# Supplementary Note: Sequence Changes in a Nanobody Directed at a Bacterial Toxin Protein

The target was the cytotoxic translational repressor of a toxin-antitoxin stability system, possibly one domain of it. In such systems, a toxin that slows cell growth is held in check by its partner antitoxin.

Target sequence: MYQVRYSKKAQKQIKKLDKSVQRFLFSWIDKHIDGSDNPRQFGKGLTGNHAREWRYRIGDYRLICDIEDDKLIILALEFGHRRDIYK

The binder was a nanobody, a single antibody domain that contacts its target mainly through three loops, CDR1 to CDR3. Residues are numbered sequentially along each chain.

Starting binder sequence: EVQLVESGGGLVQTGDSLRLSCAASGSIVGEAKLAWFRQAPGKQRELVARVSSDGKILYADFAKVRFTISRDTAKQTVYLQMSSLRPEDTAVYYCAVLFGLSSYWGQGTQVTVSS

Here is the predicted structure of the unmutated complex.
């Protein structure tokens, strides 16, 4: 069962959002990926320079993660609006 | 805005059972994970077990066989049933509400297991 953790960068990005948006995003993460047996059930792998990263879609936002299968950790690396992240 | 009320600790003998309880209140509690942690003297605080709002449970390896976590969603109360207690289970047990980047902690309840 995988656990989600947040990098300092992801934490700073999330803290800039309105509290209601933060609550929406954390509820989604807790429901769909934190505690999951299959962290790749949602989202998709990235390509190019980011080929080892995994991206989740959460409304208009994107969560970029490193999925560490040996540690059962989903490390949130970056979080942002779809217009701003990897575009 | 999160309030936690713990109870159920005490002094017991090796082999005894003990049930801890923690009532949680606050606007985010219904969406949060409820958890038990413990801290023995001179050691770092460690997870014992946690339960998500949708009922997903995670146990530490030492707790899998002898401890059971449960959650009453109507009361938002989390329980830890501890069986076959050993002296190494002696610790302060903390209730926690975990949501997003935030964690909220009870004051802790002492569990002491005599040989």
């Amino acid at each position: 069962m995988y656990q989600v953790r947040y990098s300092k960068k992801a934490q700073k990005q999330i803290k800039k959002l309105d509290k209601s948006v933060q609550r929406f995003l954390f509820s989604w993460i807790d429901k769909h990926i934190d505690g999951s047996d299959n962290p790749r059930q949602f989202g998709k792998g990235l390509t190019g320079n980011h080929a080892r990263e995994w991206r989740y879609r959460i409304g208009d936002y994107r969560l970029i993660c490193d999925i560490e299968d040996d540690k059962l950790i989903i490390l949130a690396l970056e979080f942002g609006h779809r217009r701003d992240i990897y575009k | 805005e999160v309030q936690l009320v713990e109870s159920g600790g005490g002094l017991v003998q090796t082999g005894d059972s003990l049930r801890l309880s923690c009532a949680a209140s606050g606007s985010i509690v219904g969406e949060a994970k409820l958890a038990w942690f413990r801290q023995a003297p001179g050691k770092q605080r460690e997870l014992v077990a946690r339960v998500s709002s949708d009922g997903k449970i995670l146990y530490a390896d030492f707790a899998k066989v002898r401890f059971t976590i449960s959650r009453d969603t109507a009361k938002q109360t989390v329980y830890l049933q501890m069986s076959s207690l050993r002296p190494e289970d002696t610790a302060v047990y903390y209730c926690a509400v975990l949501f997003g980047l935030s964690s909220y902690w009870g004051q802790g309840t002492q569990v002491t297991v005599s040989s």

The site combined greasy and charged surfaces. Target helices supplied Gln11, Lys15, Arg23, Phe26, Asp30 and Lys31, strands supplied Gln3 and Tyr6, and loops supplied Met1 and Asp34. In the starting model, binder CDR3 residues Phe99 and Leu101 covered the greasy part around target Phe26. Binder Glu31 (CDR1) paired with target Arg23, while binder Lys33 (CDR1), Arg50 and Lys56 (both CDR2) faced target Asp30 and Asp34. Binder Leu58 (CDR2) lay against target Met1 and Gln3.

Structures and outcomes alike were computed by a prediction model; no assay was run. Each design was compared with the parent sequence, meaning the best design up to that point, and whether any of them truly binds is unknown.

## 1. Design 1: Asp54 to Leu

Asp54 sat in CDR2 of the binder, where it made only slight contact with target Lys31. With Asp54 to Leu in the sequence, predicted affinity was about unchanged, and the parent sequence stayed as it was. Leu54 rested more fully against Lys31 in the model. The contacts do not explain why this added packing brought no gain.

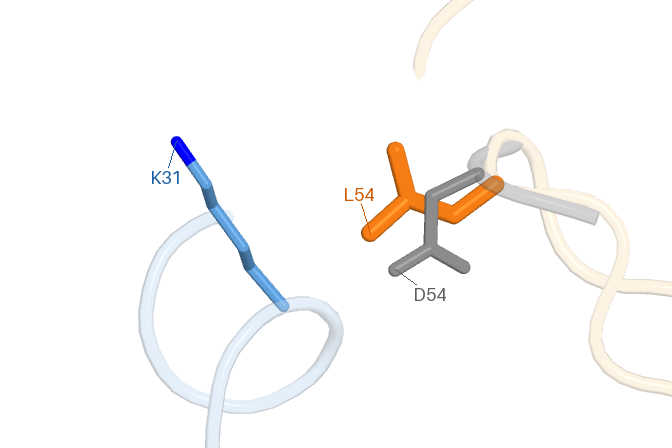
Asp54 to Leu beside target Lys31, with the old side chain in gray, the new one in orange and the target residue in blue. These views use one predicted model apiece and draw its polar contacts as dashes; some don't hold up in repeat predictions, and the text doesn't count them.

## 2. Design 2: Leu101 to Tyr

Leu101, in CDR3 of the binder, packed against target Tyr6, Gln11, Lys15 and Phe26. Predicted annotation for Leu101 to Tyr: affinity-enhancing. Tyr101 therefore entered the parent sequence. It kept all four neighbors and added target Ile14. The larger aromatic side chain probably covered more of this mostly greasy surface.

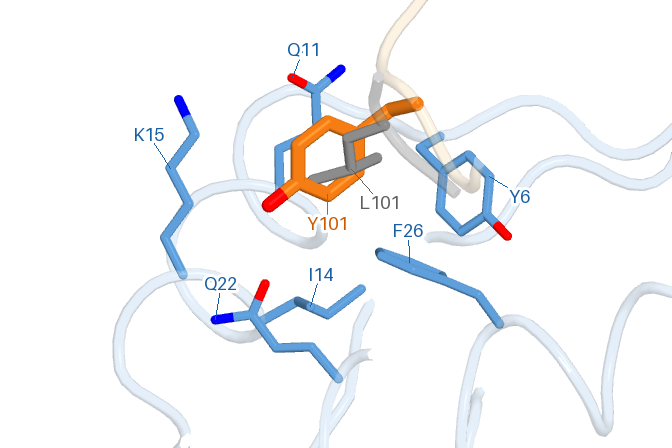
Leu101 to Tyr among target residues Tyr6, Gln11, Ile14, Lys15, Gln22 and Phe26.

## 3. Design 3: Tyr101 to Thr

The mutation replaced Tyr101, which in the parent sequence packed against target Tyr6, Gln11, Ile14, Lys15 and Phe26. With Tyr101 to Thr engineered in, the target was predicted to find the binder a far looser partner, so Tyr101 was kept. Thr101 still met Tyr6, Gln11 and Phe26 but lost Ile14 and Lys15. Threonine is probably too small to fill the space left by tyrosine. Elsewhere, Lys56 of the binder gained a hydrogen bond to the backbone of target Lys31 and lost its packing on Gly35.

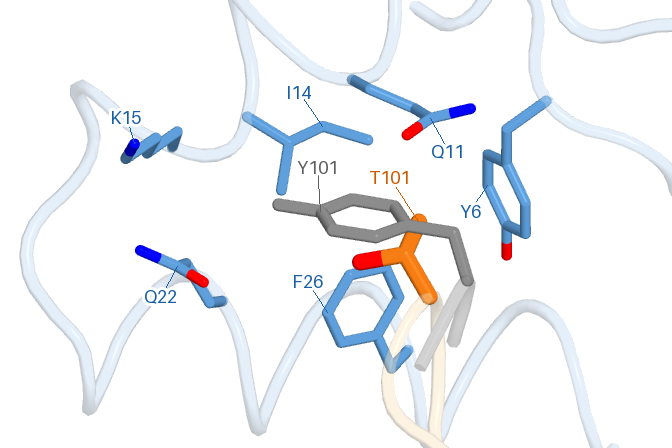
Tyr101 to Thr among target residues Tyr6, Gln11, Ile14, Lys15, Gln22 and Phe26.

## 4. Design 4: Tyr101 to Gln

The same CDR3 tyrosine, with its five target neighbors, was exchanged for glutamine. Once Tyr101 to Gln was in the sequence, predicted affinity was far lower, and the parent sequence was retained. The model could not place Gln101 with confidence, so its contacts cannot be described. A polar chain without a ring is likely a poor substitute beside target Tyr6, Ile14 and Phe26.

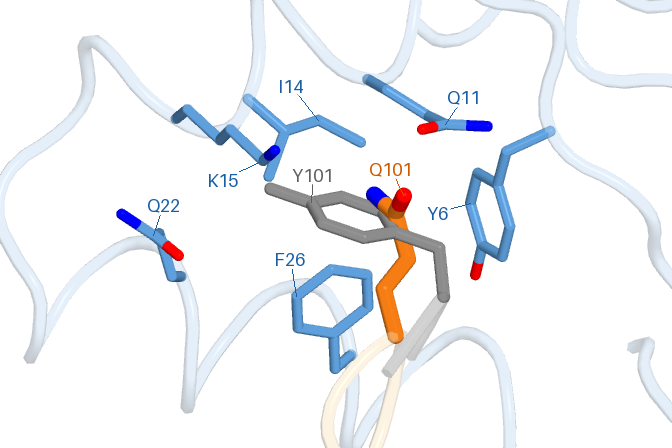
Tyr101 to Gln among target residues Tyr6, Gln11, Ile14, Lys15, Gln22 and Phe26.

## 5. Design 5: Glu31 to Gly with Lys56 to Arg

Two mutations were made together. Glu31 in CDR1 formed a salt bridge with target Arg23. Lys56 in CDR2 used its side chain to hydrogen-bond the backbone of target Asp30 and Asp34, and it also packed on Gly35. Predicted annotation for the pair: strongly affinity-reducing. Neither mutation was carried forward. Gly31 had no lasting contact with the target, and Arg56 kept only the bond to the Asp30 backbone. The backbone hydrogen bond from binder Ser27 to target Arg23 also disappeared. Losing the negative charge opposite Arg23 probably hurt, but the two mutations cannot be separated.

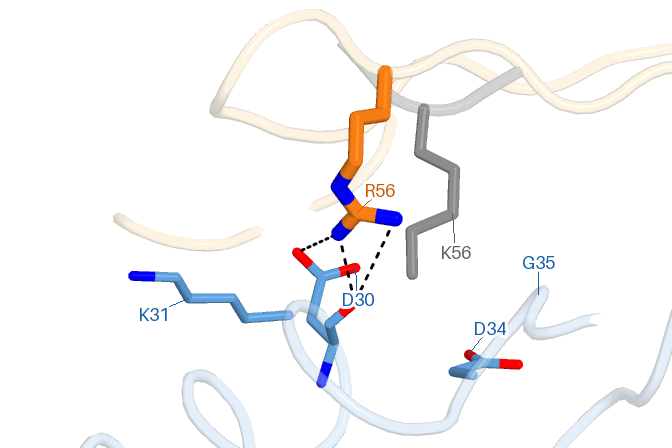
Lys56 to Arg near target residues Asp30, Lys31, Asp34 and Gly35.

## 6. Design 6: Leu58 to Ile with Tyr101 to Leu

Leu58, in CDR2, packed on target Met1 and Gln3, while Tyr101 held its CDR3 position against Tyr6, Gln11, Ile14, Lys15 and Phe26. With both mutations engineered in, the target was predicted to find the binder a looser partner, though the drop was smaller than in designs 3 to 5. The parent sequence stood. Both new residues touched the same target residues as the old ones, so the contacts do not explain the result. The loss fits design 2, where tyrosine was favored over leucine at position 101, but the effect of Ile58 was not isolated.

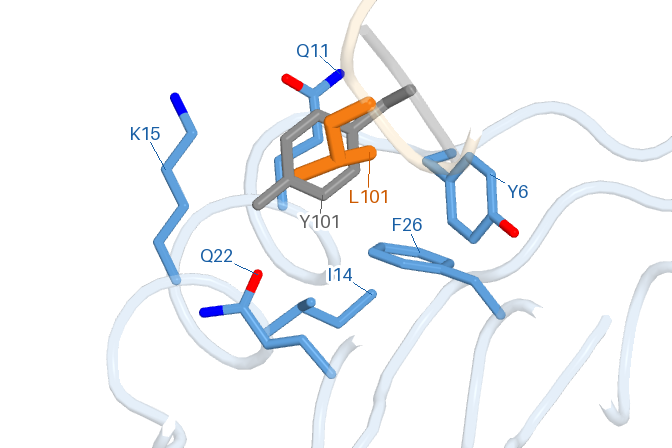
Tyr101 to Leu among target residues Tyr6, Gln11, Ile14, Lys15, Gln22 and Phe26.

## 7. Design 7: Tyr101 to Arg

Here Tyr101, still packed against its five target neighbors, gave way to a long, positively charged residue. With Tyr101 to Arg in place, predicted affinity was far lower, and the tyrosine stayed. Arg101 had no reliable modelled position. A positive charge was probably unwelcome on a greasy surface that also holds target Lys15.

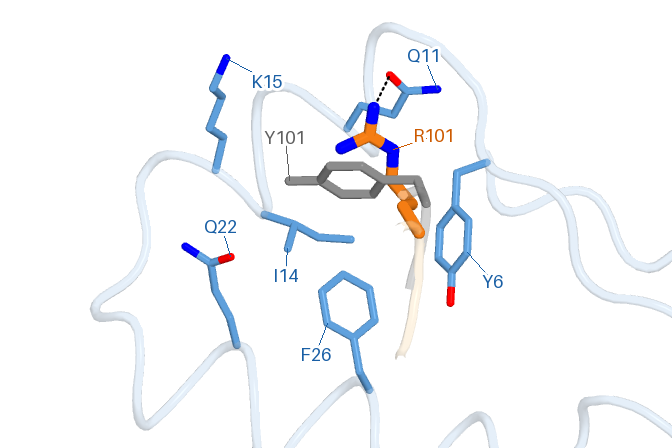
Tyr101 to Arg among target residues Tyr6, Gln11, Ile14, Lys15, Gln22 and Phe26.

## 8. Design 8: Arg50 to Glu

Arg50, in CDR2, formed a salt bridge with target Asp34. Predicted annotation for Arg50 to Glu: strongly affinity-reducing. The parent sequence kept its arginine. Glu50 made only a marginal contact with target Gln3. The salt bridge from binder Lys33 to Asp30 and the packing of Lys56 on Gly35 were lost as well, although binder Glu31 now packed on Arg23. Reversing the charge probably replaced attraction to Asp34 with repulsion.

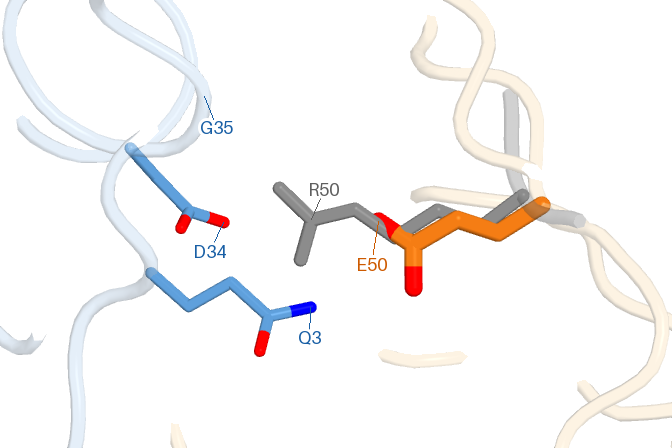
Arg50 to Glu near target residues Gln3, Asp34 and Gly35.

## 9. Design 9: Arg50 to Ala

The same arginine, paired with target Asp34, was cut back to a small neutral residue. With Arg50 to Ala engineered in, the target was predicted to find the binder a far looser partner, and the mutation was dropped. The binder settled in a different pose, with Ala50 only grazing target Met1 and Leu72. Loss of the positive charge facing Asp34 is a likely contributor, but the shifted pose makes a contact-by-contact comparison unsafe.

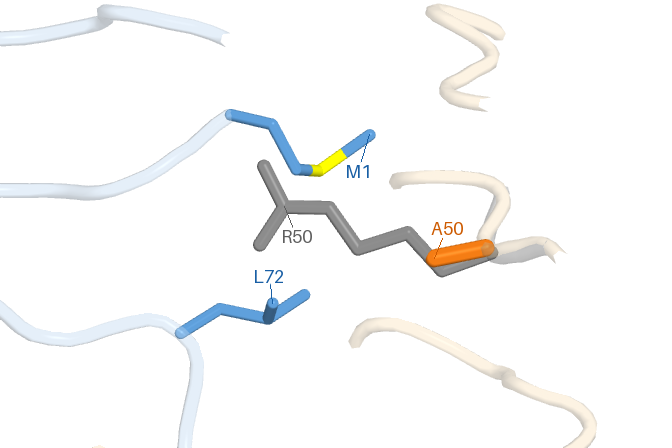
Arg50 to Ala near target residues Met1 and Leu72, with the old binder laid onto the new pose.

## 10. Design 10: Lys33 to Gln with Lys56 to Asn

Lys33, in CDR1, formed salt bridges with target Asp30 and Asp34. Lys56, in CDR2, hydrogen-bonded the backbone of the same two residues and packed on Gly35. With both mutations in the sequence, predicted affinity was far lower, and both lysines were kept. Gln33 still packed on Asp30 and hydrogen-bonded Asp34, but Asn56 held no lasting contact, and binder Leu58 lost Gln3. Glutamine carries no charge to pair with the two aspartates, which probably mattered, though the share of each mutation is unknown.

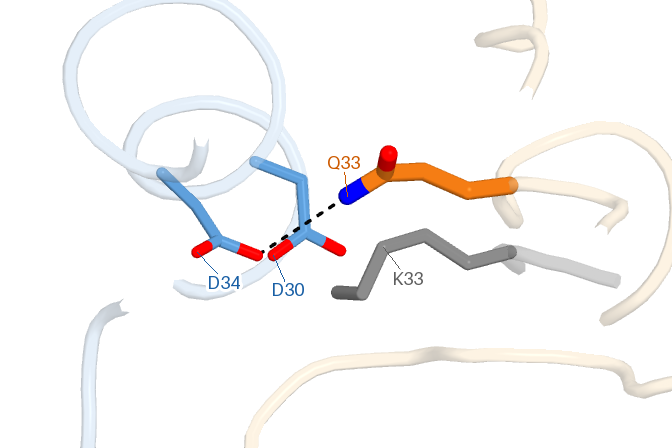
Lys33 to Gln near target residues Asp30 and Asp34.

## 11. Design 11: Lys56 to Tyr

This mutation changed Lys56 alone, removing the side chain that bonded to the backbone of target Asp30 and Asp34 and packed on Gly35. Predicted annotation for Lys56 to Tyr: strongly affinity-reducing. Lys56 remained in the parent sequence. Tyr56 found no stable target contact. Binder Ser27 lost its backbone bond to Arg23 and Leu58 lost Gln3, while Glu31 gained packing on Arg23. The bulky ring probably could not replace the long, charged lysine beside these acidic residues.

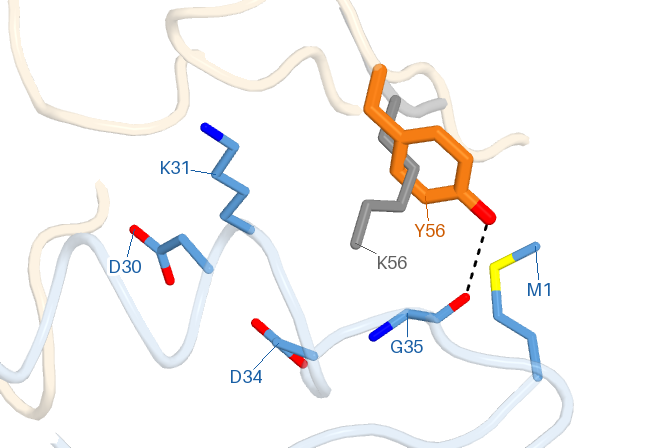
Lys56 to Tyr near target residues Met1, Asp30, Lys31, Asp34 and Gly35.

## 12. Design 12: Tyr101 to His

Tyr101, with its contacts to target Tyr6, Gln11, Ile14, Lys15 and Phe26, was replaced by a smaller, more polar ring. With Tyr101 to His engineered in, the target was predicted to find the binder a far looser partner. The parent sequence was unchanged. His101 kept Tyr6, Gln11 and Phe26 but not Ile14 or Lys15. New hydrogen bonds from binder Glu31 to target Ser27 and from Lys56 to the Lys31 backbone did not rescue it, and Lys56 lost Gly35. The smaller, more polar ring probably covered the greasy patch less well.

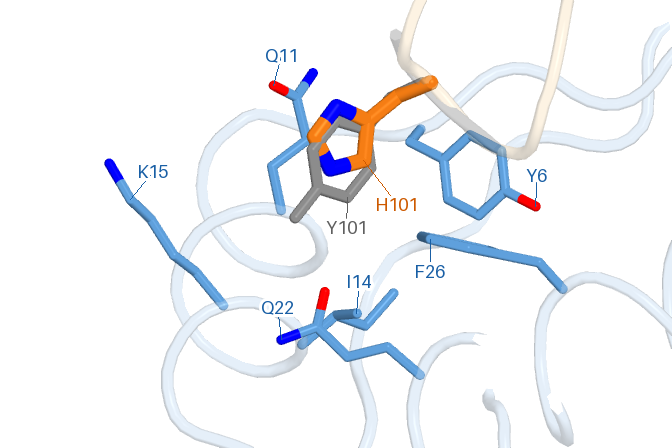
Tyr101 to His among target residues Tyr6, Gln11, Ile14, Lys15, Gln22 and Phe26.

## 13. Design 13: Asp54 to Glu with Gly100 to Ser

Both original residues were minor contacts: Asp54 in CDR2 brushed target Lys31, and Gly100 in CDR3 brushed Tyr6 and Phe26. Once the two mutations were in the sequence, predicted affinity was far lower, and neither was kept. Neither new side chain could be positioned with confidence. The contacts therefore give no explanation, and the loss cannot be assigned to one mutation.

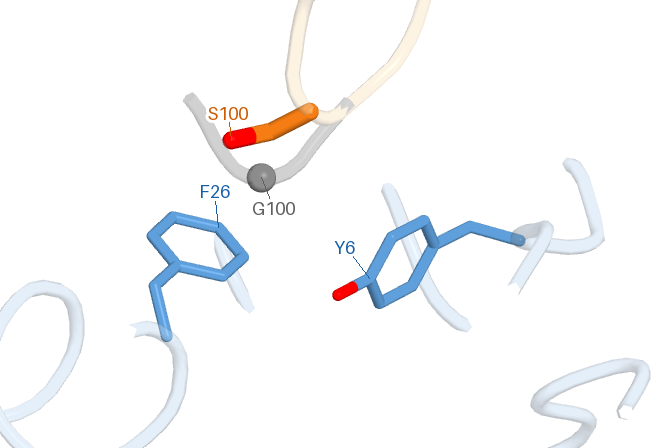
Gly100 to Ser near target residues Tyr6 and Phe26.

## 14. Design 14: Tyr101 to Glu

A negatively charged residue took the place of Tyr101 and its five-residue contact surface. Predicted annotation for Tyr101 to Glu: strongly affinity-reducing. Tyrosine was retained. The model gave no dependable position for Glu101. Even with target Lys15 nearby, a charged side chain was probably a poor match for Tyr6, Ile14 and Phe26.

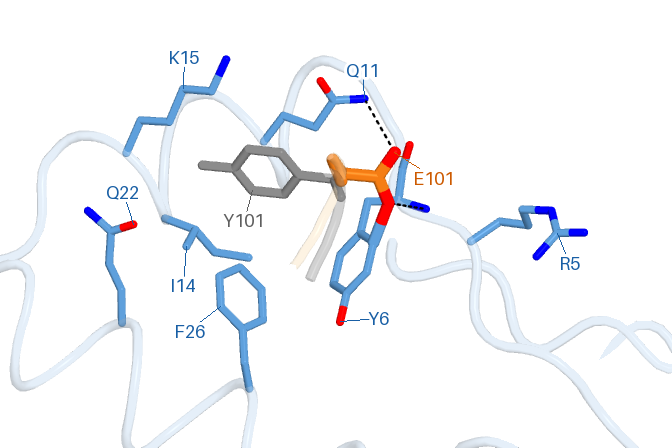
Tyr101 to Glu among target residues Arg5, Tyr6, Gln11, Ile14, Lys15, Gln22 and Phe26.

## 15. Design 15: Phe99 to Trp

Phe99, in CDR3, packed on target Arg23 and Phe26. With Phe99 to Trp engineered in, the target was predicted to find the binder a tighter partner, and Trp99 joined Tyr101 in the parent sequence. Trp99 touched the same two residues. Its larger aromatic surface may have covered them more fully.

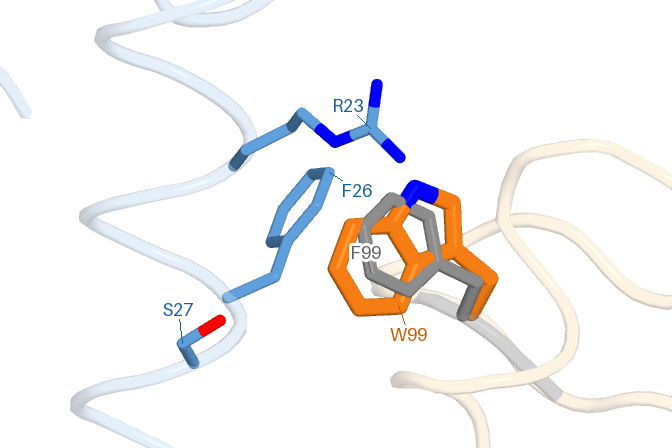
Phe99 to Trp near target residues Arg23, Phe26 and Ser27.

## 16. Design 16: Tyr101 to Thr

The mutation from design 3 was repeated, now alongside Trp99. In this parent sequence, Tyr101 packed on target Tyr6, Gln11, Ile14 and Phe26. With Tyr101 to Thr in the sequence, predicted affinity was again far lower, and Tyr101 stayed. Thr101 lost Ile14 and kept the other three. As before, its small size is the likely reason, and Trp99 did not compensate.

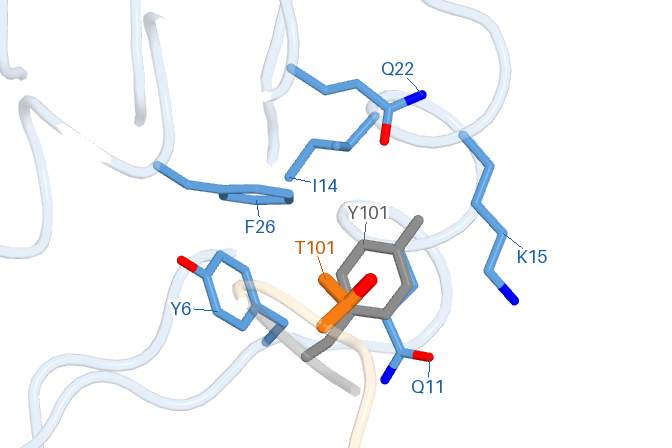
Tyr101 to Thr, in the sequence carrying Trp99, among target residues Tyr6, Gln11, Ile14, Lys15, Gln22 and Phe26.

## 17. Design 17: Trp99 to Met

Trp99, packed on target Arg23 and Phe26, was replaced by a greasy residue without a ring. Predicted annotation for Trp99 to Met: strongly affinity-reducing. Trp99 was kept. Met99 held no lasting target contact, and Lys56 lost its bonds to the backbone of Asp30 and Asp34, while binder Leu47 gained packing on Gln3. Methionine probably lacked the broad aromatic surface needed here.

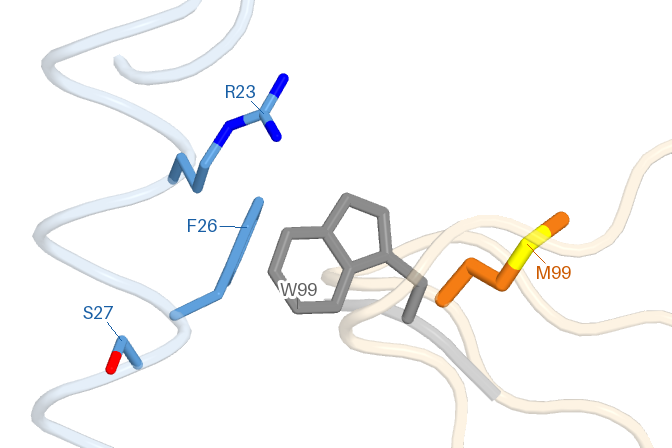
Trp99 to Met near target residues Arg23, Phe26 and Ser27.

## 18. Design 18: Asp54 to Leu with Ser102 to Arg

Asp54 still made slight contact with target Lys31, and Ser102, in CDR3, had no lasting contact. With both mutations engineered in, the target was predicted to find the binder a tighter partner, and both were carried forward. Leu54 packed on Lys31. Arg102 hydrogen-bonded target Gln22, although it also lay near the like-charged Lys19. The new bond may have helped, since Asp54 to Leu alone had been about neutral in the starting sequence, but Arg102 was never tested by itself.

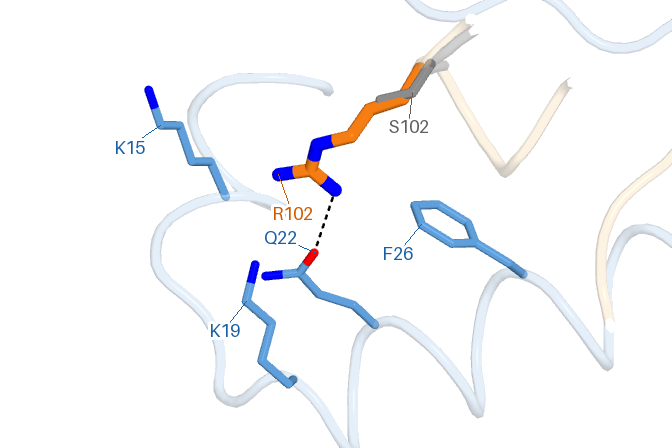
Ser102 to Arg near target residues Lys15, Lys19, Gln22 and Phe26.

## The Final Sequence

The last parent sequence was the best overall, with a predicted affinity far higher than that of the starting binder. It carried Leu54, Trp99, Tyr101 and Arg102.

Final binder sequence: EVQLVESGGGLVQTGDSLRLSCAASGSIVGEAKLAWFRQAPGKQRELVARVSSLGKILYADFAKVRFTISRDTAKQTVYLQMSSLRPEDTAVYYCAVLWGYRSYWGQGTQVTVSS

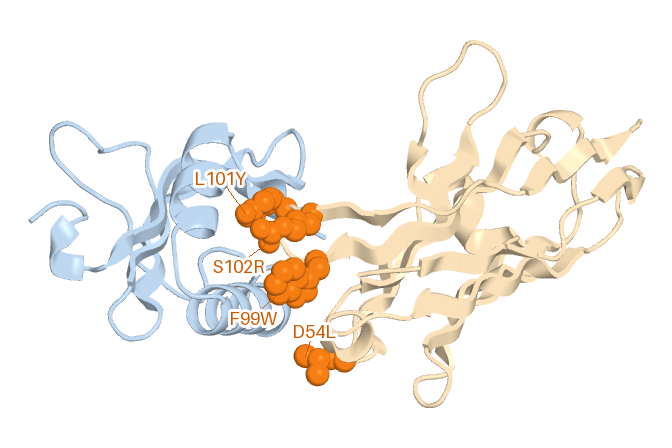
The whole final complex, with the target in pale blue, the binder in pale orange and the side chains that differ from the start as orange spheres.

## What This Target Wants from a Binder

The predictions favor a large aromatic pair in CDR3. At position 101, tyrosine suited the patch formed by target Tyr6, Gln11, Ile14 and Phe26. Leucine was the nearest alternative, while threonine, glutamine, histidine, arginine and glutamate all fell far behind. At position 99, tryptophan was favored over phenylalanine against Arg23 and Phe26, and methionine failed badly.

They also favor positive charge facing target Asp30 and Asp34. Arg50 should stay, since both alanine and glutamate were far worse. Lys56 should stay too: tyrosine alone was far worse, and arginine and asparagine appeared only in losing pairs. Lys33 is best kept, though glutamine was tested only alongside another change. Opposite target Arg23, the negative charge of Glu31 looks valuable, with the same caution about glycine.

Evidence is thinner elsewhere. Leu58 is a sensible choice beside Met1 and Gln3, but isoleucine was never tested alone. Leu54 appears tolerated, and Arg102 is promising near Gln22, though its own contribution is unproven. Gly100 is safest left alone, because serine was seen only in a losing pair. Above all, the predictions advise against small, polar or charged replacements at position 101 and against removing the positive charge at position 50.